# Reviewing antibody edits against a GNAT family acetyltransferase

Target, from Oscillospiraceae (possibly a single domain): MFDMQKLVYFTEGNRFAGSHSEGGGLIRYRVEPDRENEKLLAWCWHEDLCFERAKEKSEESFPLTQEGLDALVLWLQERFEEHT

Starting antibody Fv: VH: QVQLTESGPGLVAPSQSLSITCTVSGFSLTSYRVHWVRQPPGKGLEWLVVIGAVGNAKYNSALKSRLSISKDNSKSQVFLKMNSLQTDDTAMYYCARDTTMDYWGQGTTLTVSS VL: DIELTQSPATLSVTPGDSVSLSCRASQSISILLHWYQQKSHESPRLLIKYASFPHSGIPSRFSGSGSGTDFTLSINSVETEDFGMYFCQQSKSWPTTFGGGTKLEIK

In silico complex, binder last:
Amino acid sequence: MFDMQKLVYFTEGNRFAGSHSEGGGLIRYRVEPDRENEKLLAWCWHEDLCFERAKEKSEESFPLTQEGLDALVLWLQERFEEHT
Amino acid sequence: QVQLTESGPGLVAPSQSLSITCTVSGFSLTSYRVHWVRQPPGKGLEWLVVIGAVGNAKYNSALKSRLSISKDNSKSQVFLKMNSLQTDDTAMYYCARDTTMDYWGQGTTLTVSS
Amino acid sequence: DIELTQSPATLSVTPGDSVSLSCRASQSISILLHWYQQKSHESPRLLIKYASFPHSGIPSRFSGSGSGTDFTLSINSVETEDFGMYFCQQSKSWPTTFGGGTKLEIK
């Protein structure tokens, strides 16, 4: 359902931005690795604006592991369902 | 800095209603869900209800008929109402932010006694 | 509803001991398990989120492990300020639920 990169994409230092729309609802999201602290940093918002312009963002951090990435995707699904 | 603060009546007679308020700062109620959780004296934690960013709510099914939750985003306040109070509703009532409950208020005590 | 069973109910230890607290879920919750400490007369505070990821400002003697159904909170070299209640909470499914708690007390 949600477009997401594999864990290795993030352990290599790459950032990702995506979106999902369904039934008139929208979520946009950004994921960045913090390799020094072994985290995945995530933001999401429901405005149709880029990261820099969006005013109402949620944020969370997850372990930089496959289990953490899976939890991040579940977090995005929950935030989308809550907003629709 | 993120803060949550509960306020309520303290003492209420049986069969009456509870109204308590969670006032938040350091984050927007349009971005984070807020939970109510209670703890009877000397006992564990019981989840009551959550209100989400868009104002949707999910309730503990055992208490759903007696609970209602609402919020005022512009005042940064979340409101809990519980009807038909009984003595076993005596507890500390907390509000907490988000799924991981990363920030909690200090709690407000409710005593239900004649 | 997902039931969380914490054991033991009480741990009596001397400062400096290392301890492990157990939380078992009635069905798999992946890593969606969080640990809280509650000292006497205080609000709960988040210690560990997502089974193993420490919350900001939590002392390094606290660590968490597990996934699926079996989870452990470890405290390496218990300090006097660590006595109190410890709760686990799952966020996999609604309703979110808490375990019954483990009391850590001085021997």
């Amino acid at each position: 359902m949600f477009d997401m990169q594999k864990l290795v994409y993030f352990t290599e230092g790459n950032r990702f931005a995506g979106s999902h729309s369904e039934g008139g609802g929208l979520i946009r999201y950004r994921v960045e690795p913090d390799r020094e602290n072994e985290k995945l940093l995530a933001w999401c918002w429901h405005e149709d604006l880029c990261f820099e312009r969006a005013k109402e963002k949620s944020e969370e951090s997850f372990p930089l592991t496959q289990e953490g990435l899976d939890a991040l995707v579940l977090w995005l699904q929950e935030r989308f369902e809550e907003h629709t | 800095q993120v803060q949550l603060t509960e306020s309520g009546p303290g003492l209420v007679a049986p069969s009456q209603s509870l109204s308590i308020t969670c006032t938040v700062s350091g984050f927007s109620l349009t971005s984070y869900r807020v939970h109510w959780v209670r703890q009877p004296p000397g006992k564990g934690l019981e989840w009551l209800v959550v209100i989400g960013a868009v104002g949707n709510a999910k309730y503990n099914s055992a208490l759903k008929s007696r609970l209602s939750i609402s919020k005022d985003n512009s005042k940064s306040q979340v409101f809990l109402k519980m009807n038909s109070l009984q003595t076993d509703d005596t507890a500390m009532y907390y509000c907490a932010r988000d799924t991981t409950m990363d920030y909690w208020g200090q709690g407000t005590t409710l005593t239900v006694s004649s | 509803d997902i039931e969380l069973t914490q054991s033991p109910a009480t741990l009596s230890v001397t400062p400096g001991d290392s301890v492990s607290l157990s939380c078992r879920a009635s069905q798999s919750i992946s890593i969606l398990l969080h640990w809280y400490q509650q000292k006497s007369h205080e609000s709960p505070r988040l210690l560990i989120k997502y089974a193993s990821f420490p919350h900001s400002g939590i002392p390094s003697r606290f660590s968490g492990s597990g996934s699926g159904t079996d989870f452990t909170l470890s405290i390496n070299s218990v300090e006097t300020e660590d006595f109190g209640m410890y709760f686990c909470q799952q966020s996999k499914s609604w309703p979110t639920t808490f375990g019954g708690g483990t009391k850590l007390e001085i021997k």

The site spans a strand, the loop before it and a helix. It is acidic (Glu56, Glu60, Glu78, Glu82), with a nonpolar patch around Phe62, Pro63 and Ala71. The heavy chain starts out facing Glu56 and the helix end, while the light chain covers Glu60 and the patch.

All structures and binding outcomes here are computed, not measured. Numbering is sequential along each chain. Antibody residues are marked heavy or light; all others are the target's. Each step is compared with the parent, the best design so far.

## 1. Heavy Tyr32Arg and heavy Asn56Gly

The pair gives a predicted loss. In CDR-H1, heavy Tyr32 rests on Ser58, whereas arginine only grazes the like-charged Arg79. Glycine removes heavy Asn56's hydrogen bond to the Glu82 backbone, and heavy Asp98 loses its salt bridge to Arg79. Either edit could be responsible.

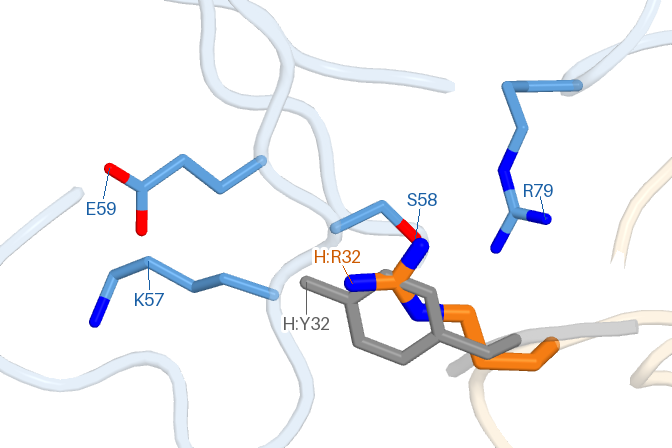
Heavy Tyr32Arg near target Ser58 and Arg79, with the old side chain gray, the new one orange and target residues blue. Only one of the repeated predictions is pictured each time, with dashes for its possible hydrogen bonds; the discussion ignores those that don't recur across predictions.

## 2. Heavy Tyr32His and light Leu32Ile

The result is a predicted loss, with no reliable placement of the antibody. Histidine offers a smaller ring to Ser58, and light Leu32 in the parent only brushes Ala71 and Leu74. The contacts cannot apportion the effect.

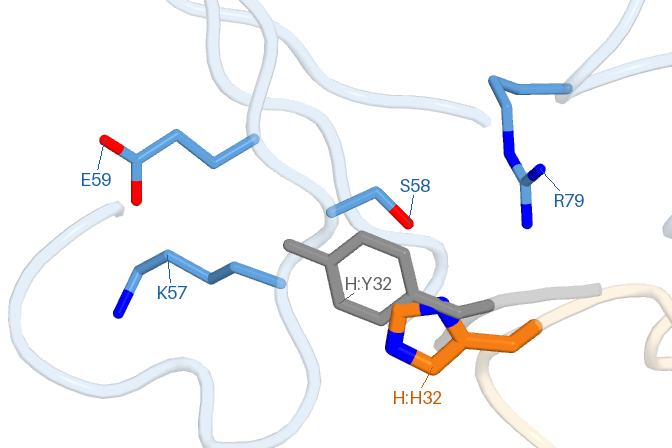
Heavy Tyr32His near target Ser58, Glu59 and Arg79.

## 3. Heavy Arg33Asn

This edit produces a predicted loss and leaves the binding geometry uncertain. Heavy Arg33 forms salt bridges with Glu78 and Glu82, despite lying close to Arg79. Short, neutral asparagine cannot replace them, which probably matters in this parent.

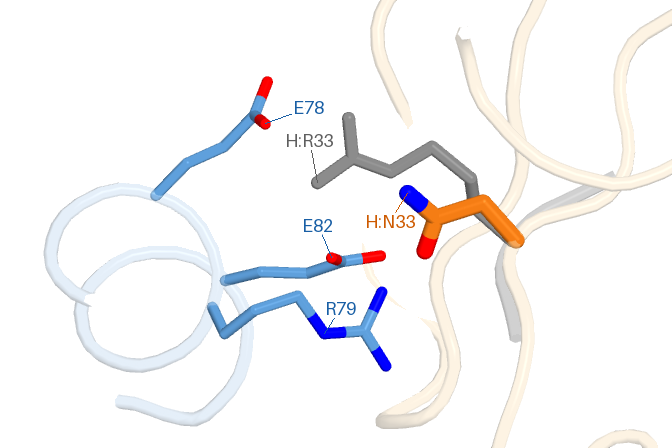
Heavy Arg33Asn, laid onto the parent's pose, beside target Glu78, Arg79 and Glu82.

## 4. Heavy Ser31Leu

Predicted binding is essentially unchanged. Leucine trades heavy Ser31's hydrogen bonds for packing against Glu56 and Lys57, while the heavy Thr30 backbone gains a bond to His83. These changes seem to cancel, and the parent keeps serine.

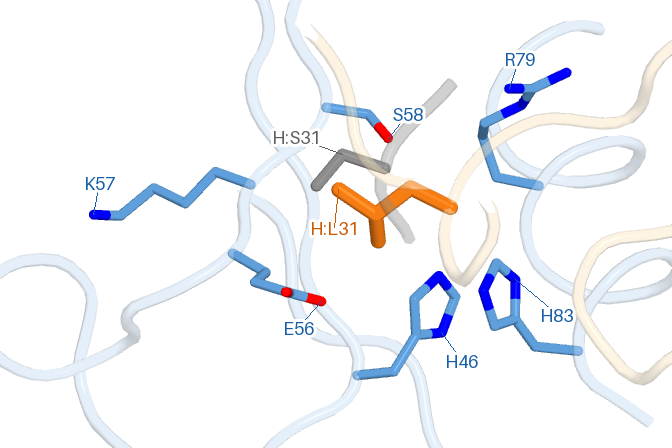
Heavy Ser31Leu near target Glu56, Lys57 and Ser58.

## 5. Heavy Arg33His and light Phe53Tyr

A large predicted loss follows, and no dependable pose emerges. Histidine lacks the reach and steady charge behind heavy Arg33's salt bridges. In CDR-L2, tyrosine adds a hydroxyl where light Phe53 lies against Lys39, Ser61 and Pro63. Both could contribute.

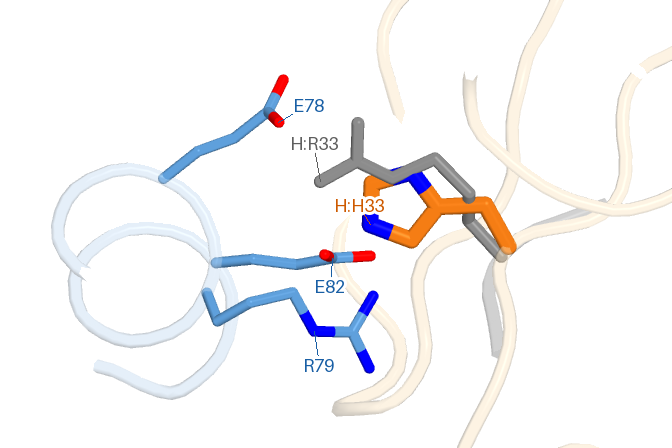
Heavy Arg33His, laid onto the parent's pose, beside target Glu78, Arg79 and Glu82.

## 6. Heavy Tyr32Ala and light Ile31Asn

Together these bring a large predicted loss, without a trustworthy complex. Alanine removes the ring that covers Ser58, and asparagine puts a polar group where light Ile31, in CDR-L1, meets Glu67 and Ala71. Lost packing is a plausible cause at either position.

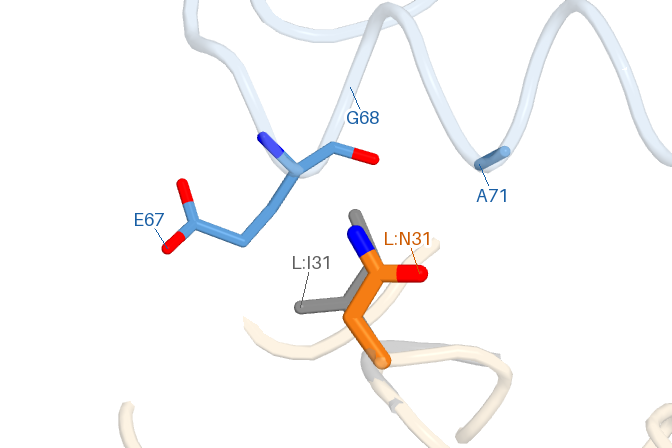
Light Ile31Asn, laid onto the parent's pose, near target Glu67, Gly68 and Ala71.

## 7. Heavy Arg33Asn and heavy Val54Lys

The combination yields a predicted gain and becomes the parent. Heavy Asn33 hydrogen-bonds to Glu82 in place of the salt bridges, and arginine no longer sits near Arg79. In CDR-H2, heavy Lys54 keeps valine's contact with His83 but not with Glu82. Heavy Tyr32 gains a bond to the Glu59 backbone.

Comparison with step 3 shows that lysine makes the difference once asparagine is present. It may restore positive charge near the acidic helix, although it forms no salt bridge and is not tested alone.

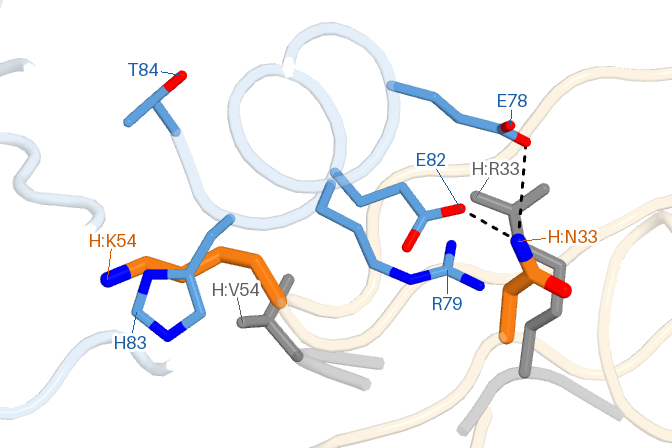
Heavy Arg33Asn and heavy Val54Lys near target Glu78, Arg79, Glu82 and His83.

## 8. Light Ser30Tyr and light Lys49Leu

These edits lead to a large predicted loss. Light Lys49, a framework residue, makes a salt bridge to Glu60 and a hydrogen bond to Ser61; leucine merely leans on Glu60. Light Ser30 skims Glu67, whereas tyrosine meets Leu74 as the antibody shifts. The missing charge pair is a likely cause, though the added bulk may also matter.

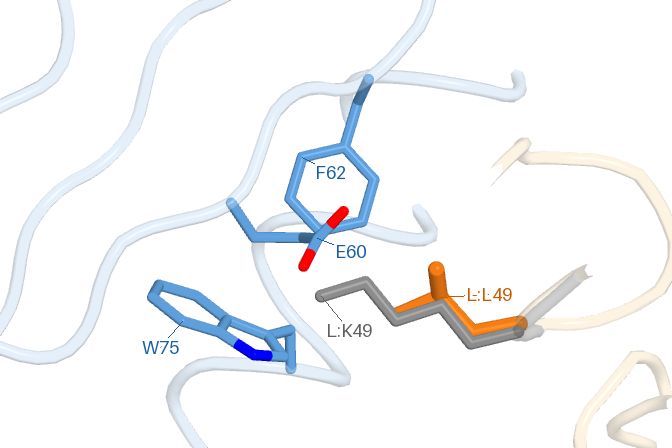
Light Lys49Leu near target Glu60, Phe62 and Trp75, with the parent laid onto the new pose.

## 9. Light Ser30Gly and light Phe53Trp

The predicted loss is large, and the docking becomes unreliable. Glycine gives up only a marginal contact with Glu67, though it may loosen the loop. Tryptophan may be too bulky for the space by Lys39 and Pro63.

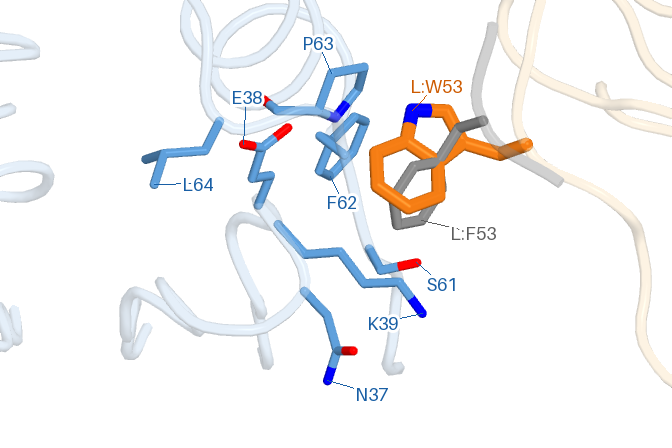
Light Phe53Trp near target Lys39, Ser61, Phe62 and Pro63.

## 10. Heavy Gly52Phe and light Phe53Arg

This pairing incurs a large predicted loss, with no credible binding arrangement. Heavy Gly52 lies just at the edge of Glu82, where a ring may not fit. Light Arg53 would bring positive charge toward Lys39. Neither explanation is tested separately.

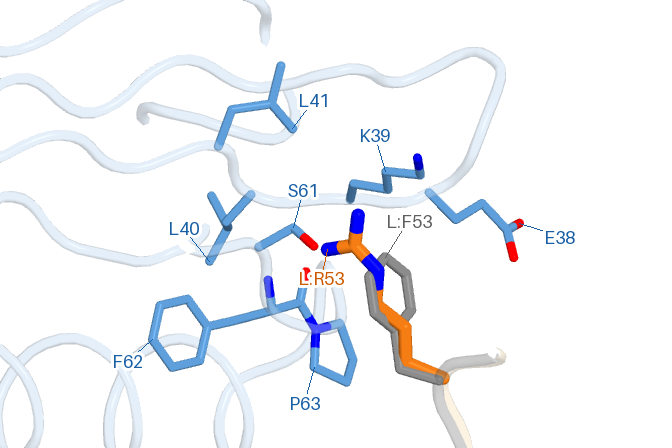
Light Phe53Arg, laid onto the parent's pose, near target Lys39, Ser61 and Pro63.

## 11. Light Tyr50Gln

Glutamine here means a predicted loss. Light Tyr50 hydrogen-bonds to Glu60 and spreads across Glu60, Phe62, Pro63 and Ala71; glutamine retains only Phe62 and Pro63. Heavy Ser28 and heavy Tyr32 also lose contacts, suggesting that the ring, by spanning strand and helix, steadies the wider interface.

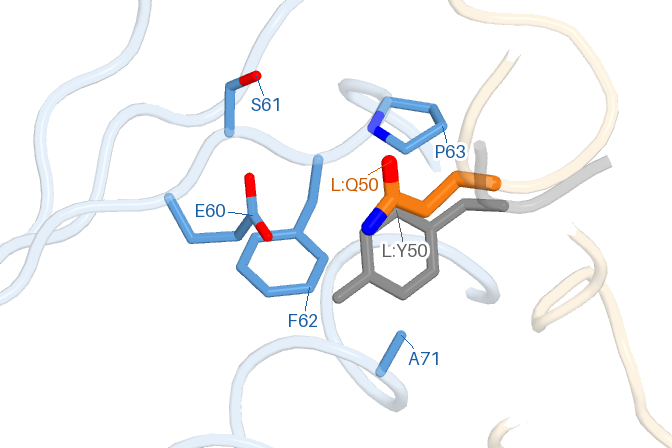
Light Tyr50Gln among target Glu60, Phe62, Pro63 and Ala71.

## 12. Light Phe53Val

A large predicted gain makes this the new parent. Valine keeps phenylalanine's contacts with Lys39 and Pro63 and now meets Phe62. The heavy Ser31 backbone bonds to Arg79 and heavy Lys54 reaches Glu82, although light Tyr50 loses its bond to Glu60. A compact side chain probably seats better against the strand, consistent with the losses in pairs containing tyrosine, tryptophan or arginine here.

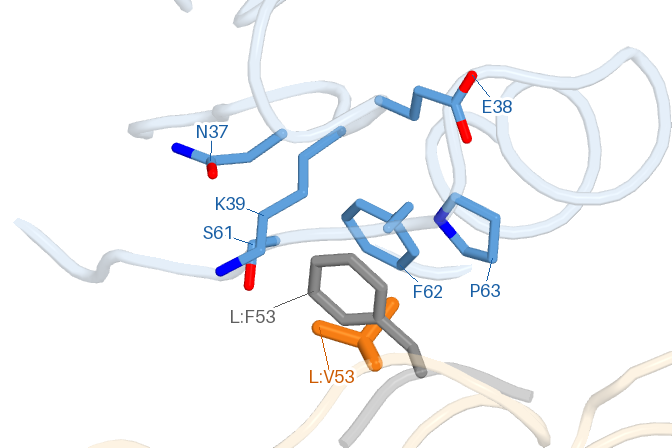
Light Phe53Val near target Lys39, Ser61, Phe62 and Pro63.

## 13. Heavy Ala53Pro and heavy Asp98Gly

Both edits carry forward on a predicted gain. Proline turns heavy Ala53's glancing contact with Glu82 into packing, while heavy Lys54 leaves that residue. In CDR-H3, glycine makes no lasting contact but removes a negative charge near Glu60. Better packing, less repulsion or both could explain the gain.

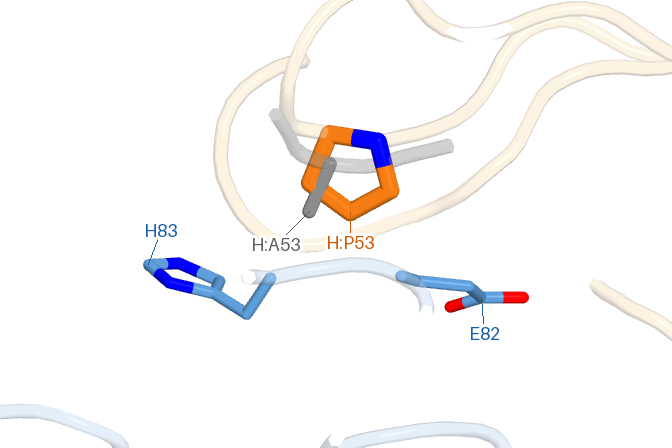
Heavy Ala53Pro beside target Glu82 and His83.

## 14. Light Ile31Leu

The swap causes a large predicted loss. Light Ile31 fits against Pro63, Glu67 and Ala71, but leucine lands on Leu74 in a shifted complex. Light Lys49 and light Tyr50 stop packing against Glu60, and new CDR-H1 contacts do not compensate. Since the residues are isomers, branching probably matters as well as hydrophobicity.

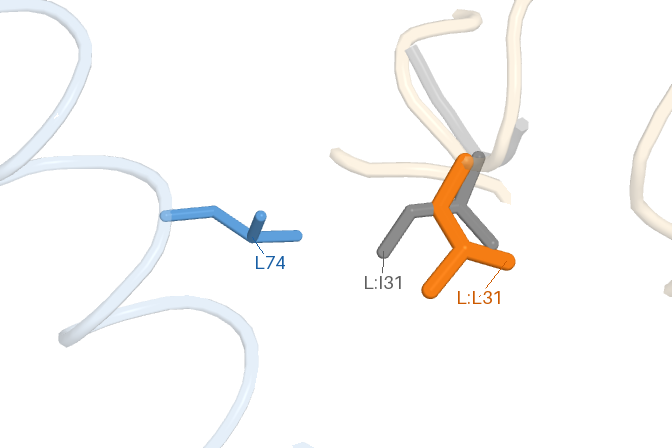
Light Ile31Leu beside target Leu74, with the parent laid onto the new pose.

## 15. Heavy Thr100Ser

The prediction stays about level, so the parent stands. Serine hydrogen-bonds to Glu60, which heavy Thr100 scarcely reaches, and heavy Tyr32 regains contacts with Ser58 and Glu59. Light Lys49 loses its packing against Glu60, perhaps offsetting these additions.

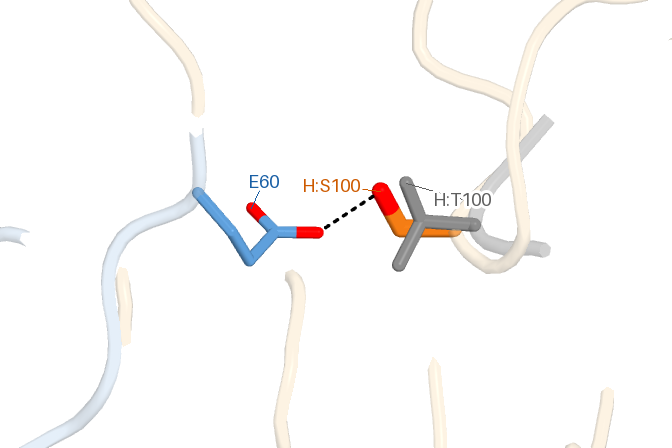
Heavy Thr100Ser beside target Glu60.

## 16. Light Leu32Arg

Arginine brings a large predicted loss. Where light Leu32 only skirts Ala71 and Leu74, it packs against Leu74, hydrogen-bonds to Gln77 and forms salt bridges with Glu78 and Glu81. However, the antibody moves: light Ile31 leaves Pro63 and Glu67, and light Tyr50 loses its packing on Glu60. The new charge pairs apparently come at the expense of a better fit.

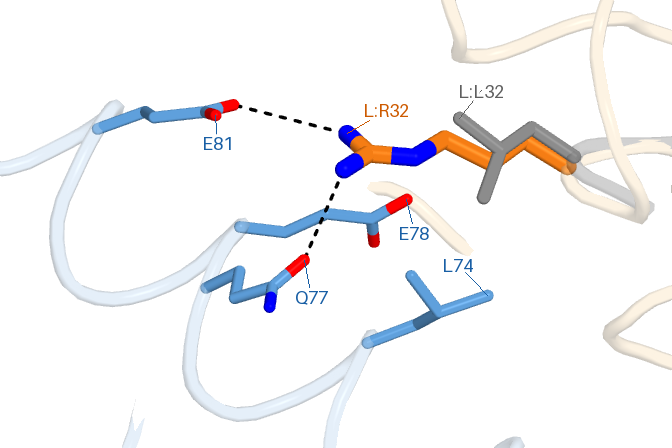
Light Leu32Arg near target Leu74, Gln77, Glu78 and Glu81, with the parent laid onto the new pose.

## The resulting design

The best design comes from step 13 and carries heavy Arg33Asn, Ala53Pro, Val54Lys and Asp98Gly, plus light Phe53Val. It shows a large predicted gain over the start, with a confidently modelled interface.

Final sequence: VH: QVQLTESGPGLVAPSQSLSITCTVSGFSLTSYNVHWVRQPPGKGLEWLVVIGPKGNAKYNSALKSRLSISKDNSKSQVFLKMNSLQTDDTAMYYCARGTTMDYWGQGTTLTVSS VL: DIELTQSPATLSVTPGDSVSLSCRASQSISILLHWYQQKSHESPRLLIKYASVPHSGIPSRFSGSGSGTDFTLSINSVETEDFGMYFCQQSKSWPTTFGGGTKLEIK

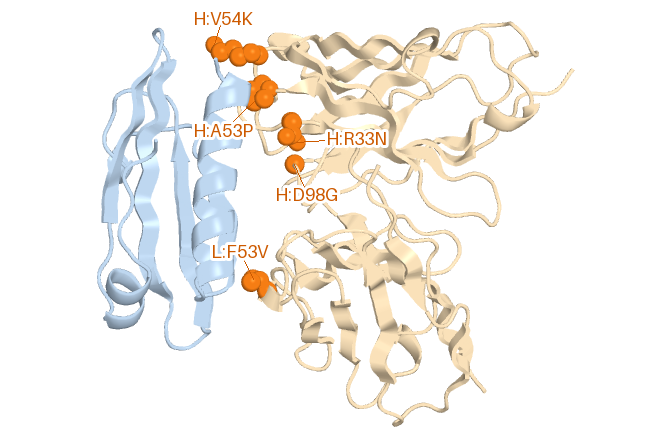
The final complex, with the target pale blue, the antibody pale orange and side chains that differ from the start as orange spheres.

## What this target wants

The predictions favor a close fit around Pro63: isoleucine at light 31, tyrosine at light 50 and compact valine at light 53. Light Lys49 supplies a positive partner for Glu60.

On the heavy chain, the favored design bonds to Glu56 through Thr30 and Ser31, though leucine at 31 is tolerated, and to Arg79 through Thr99. Heavy Asn33, Pro53 and Lys54 hold the helix end at Glu82 and His83, with asparagine favored only alongside the lysine.

The predictions argue against large side chains at light 53, replacing heavy Tyr32 and keeping an acid at heavy 98, though much of that evidence comes from paired edits. They also disfavor edits that draw CDR-L1 toward Leu74 and shift the antibody, even when new salt bridges form.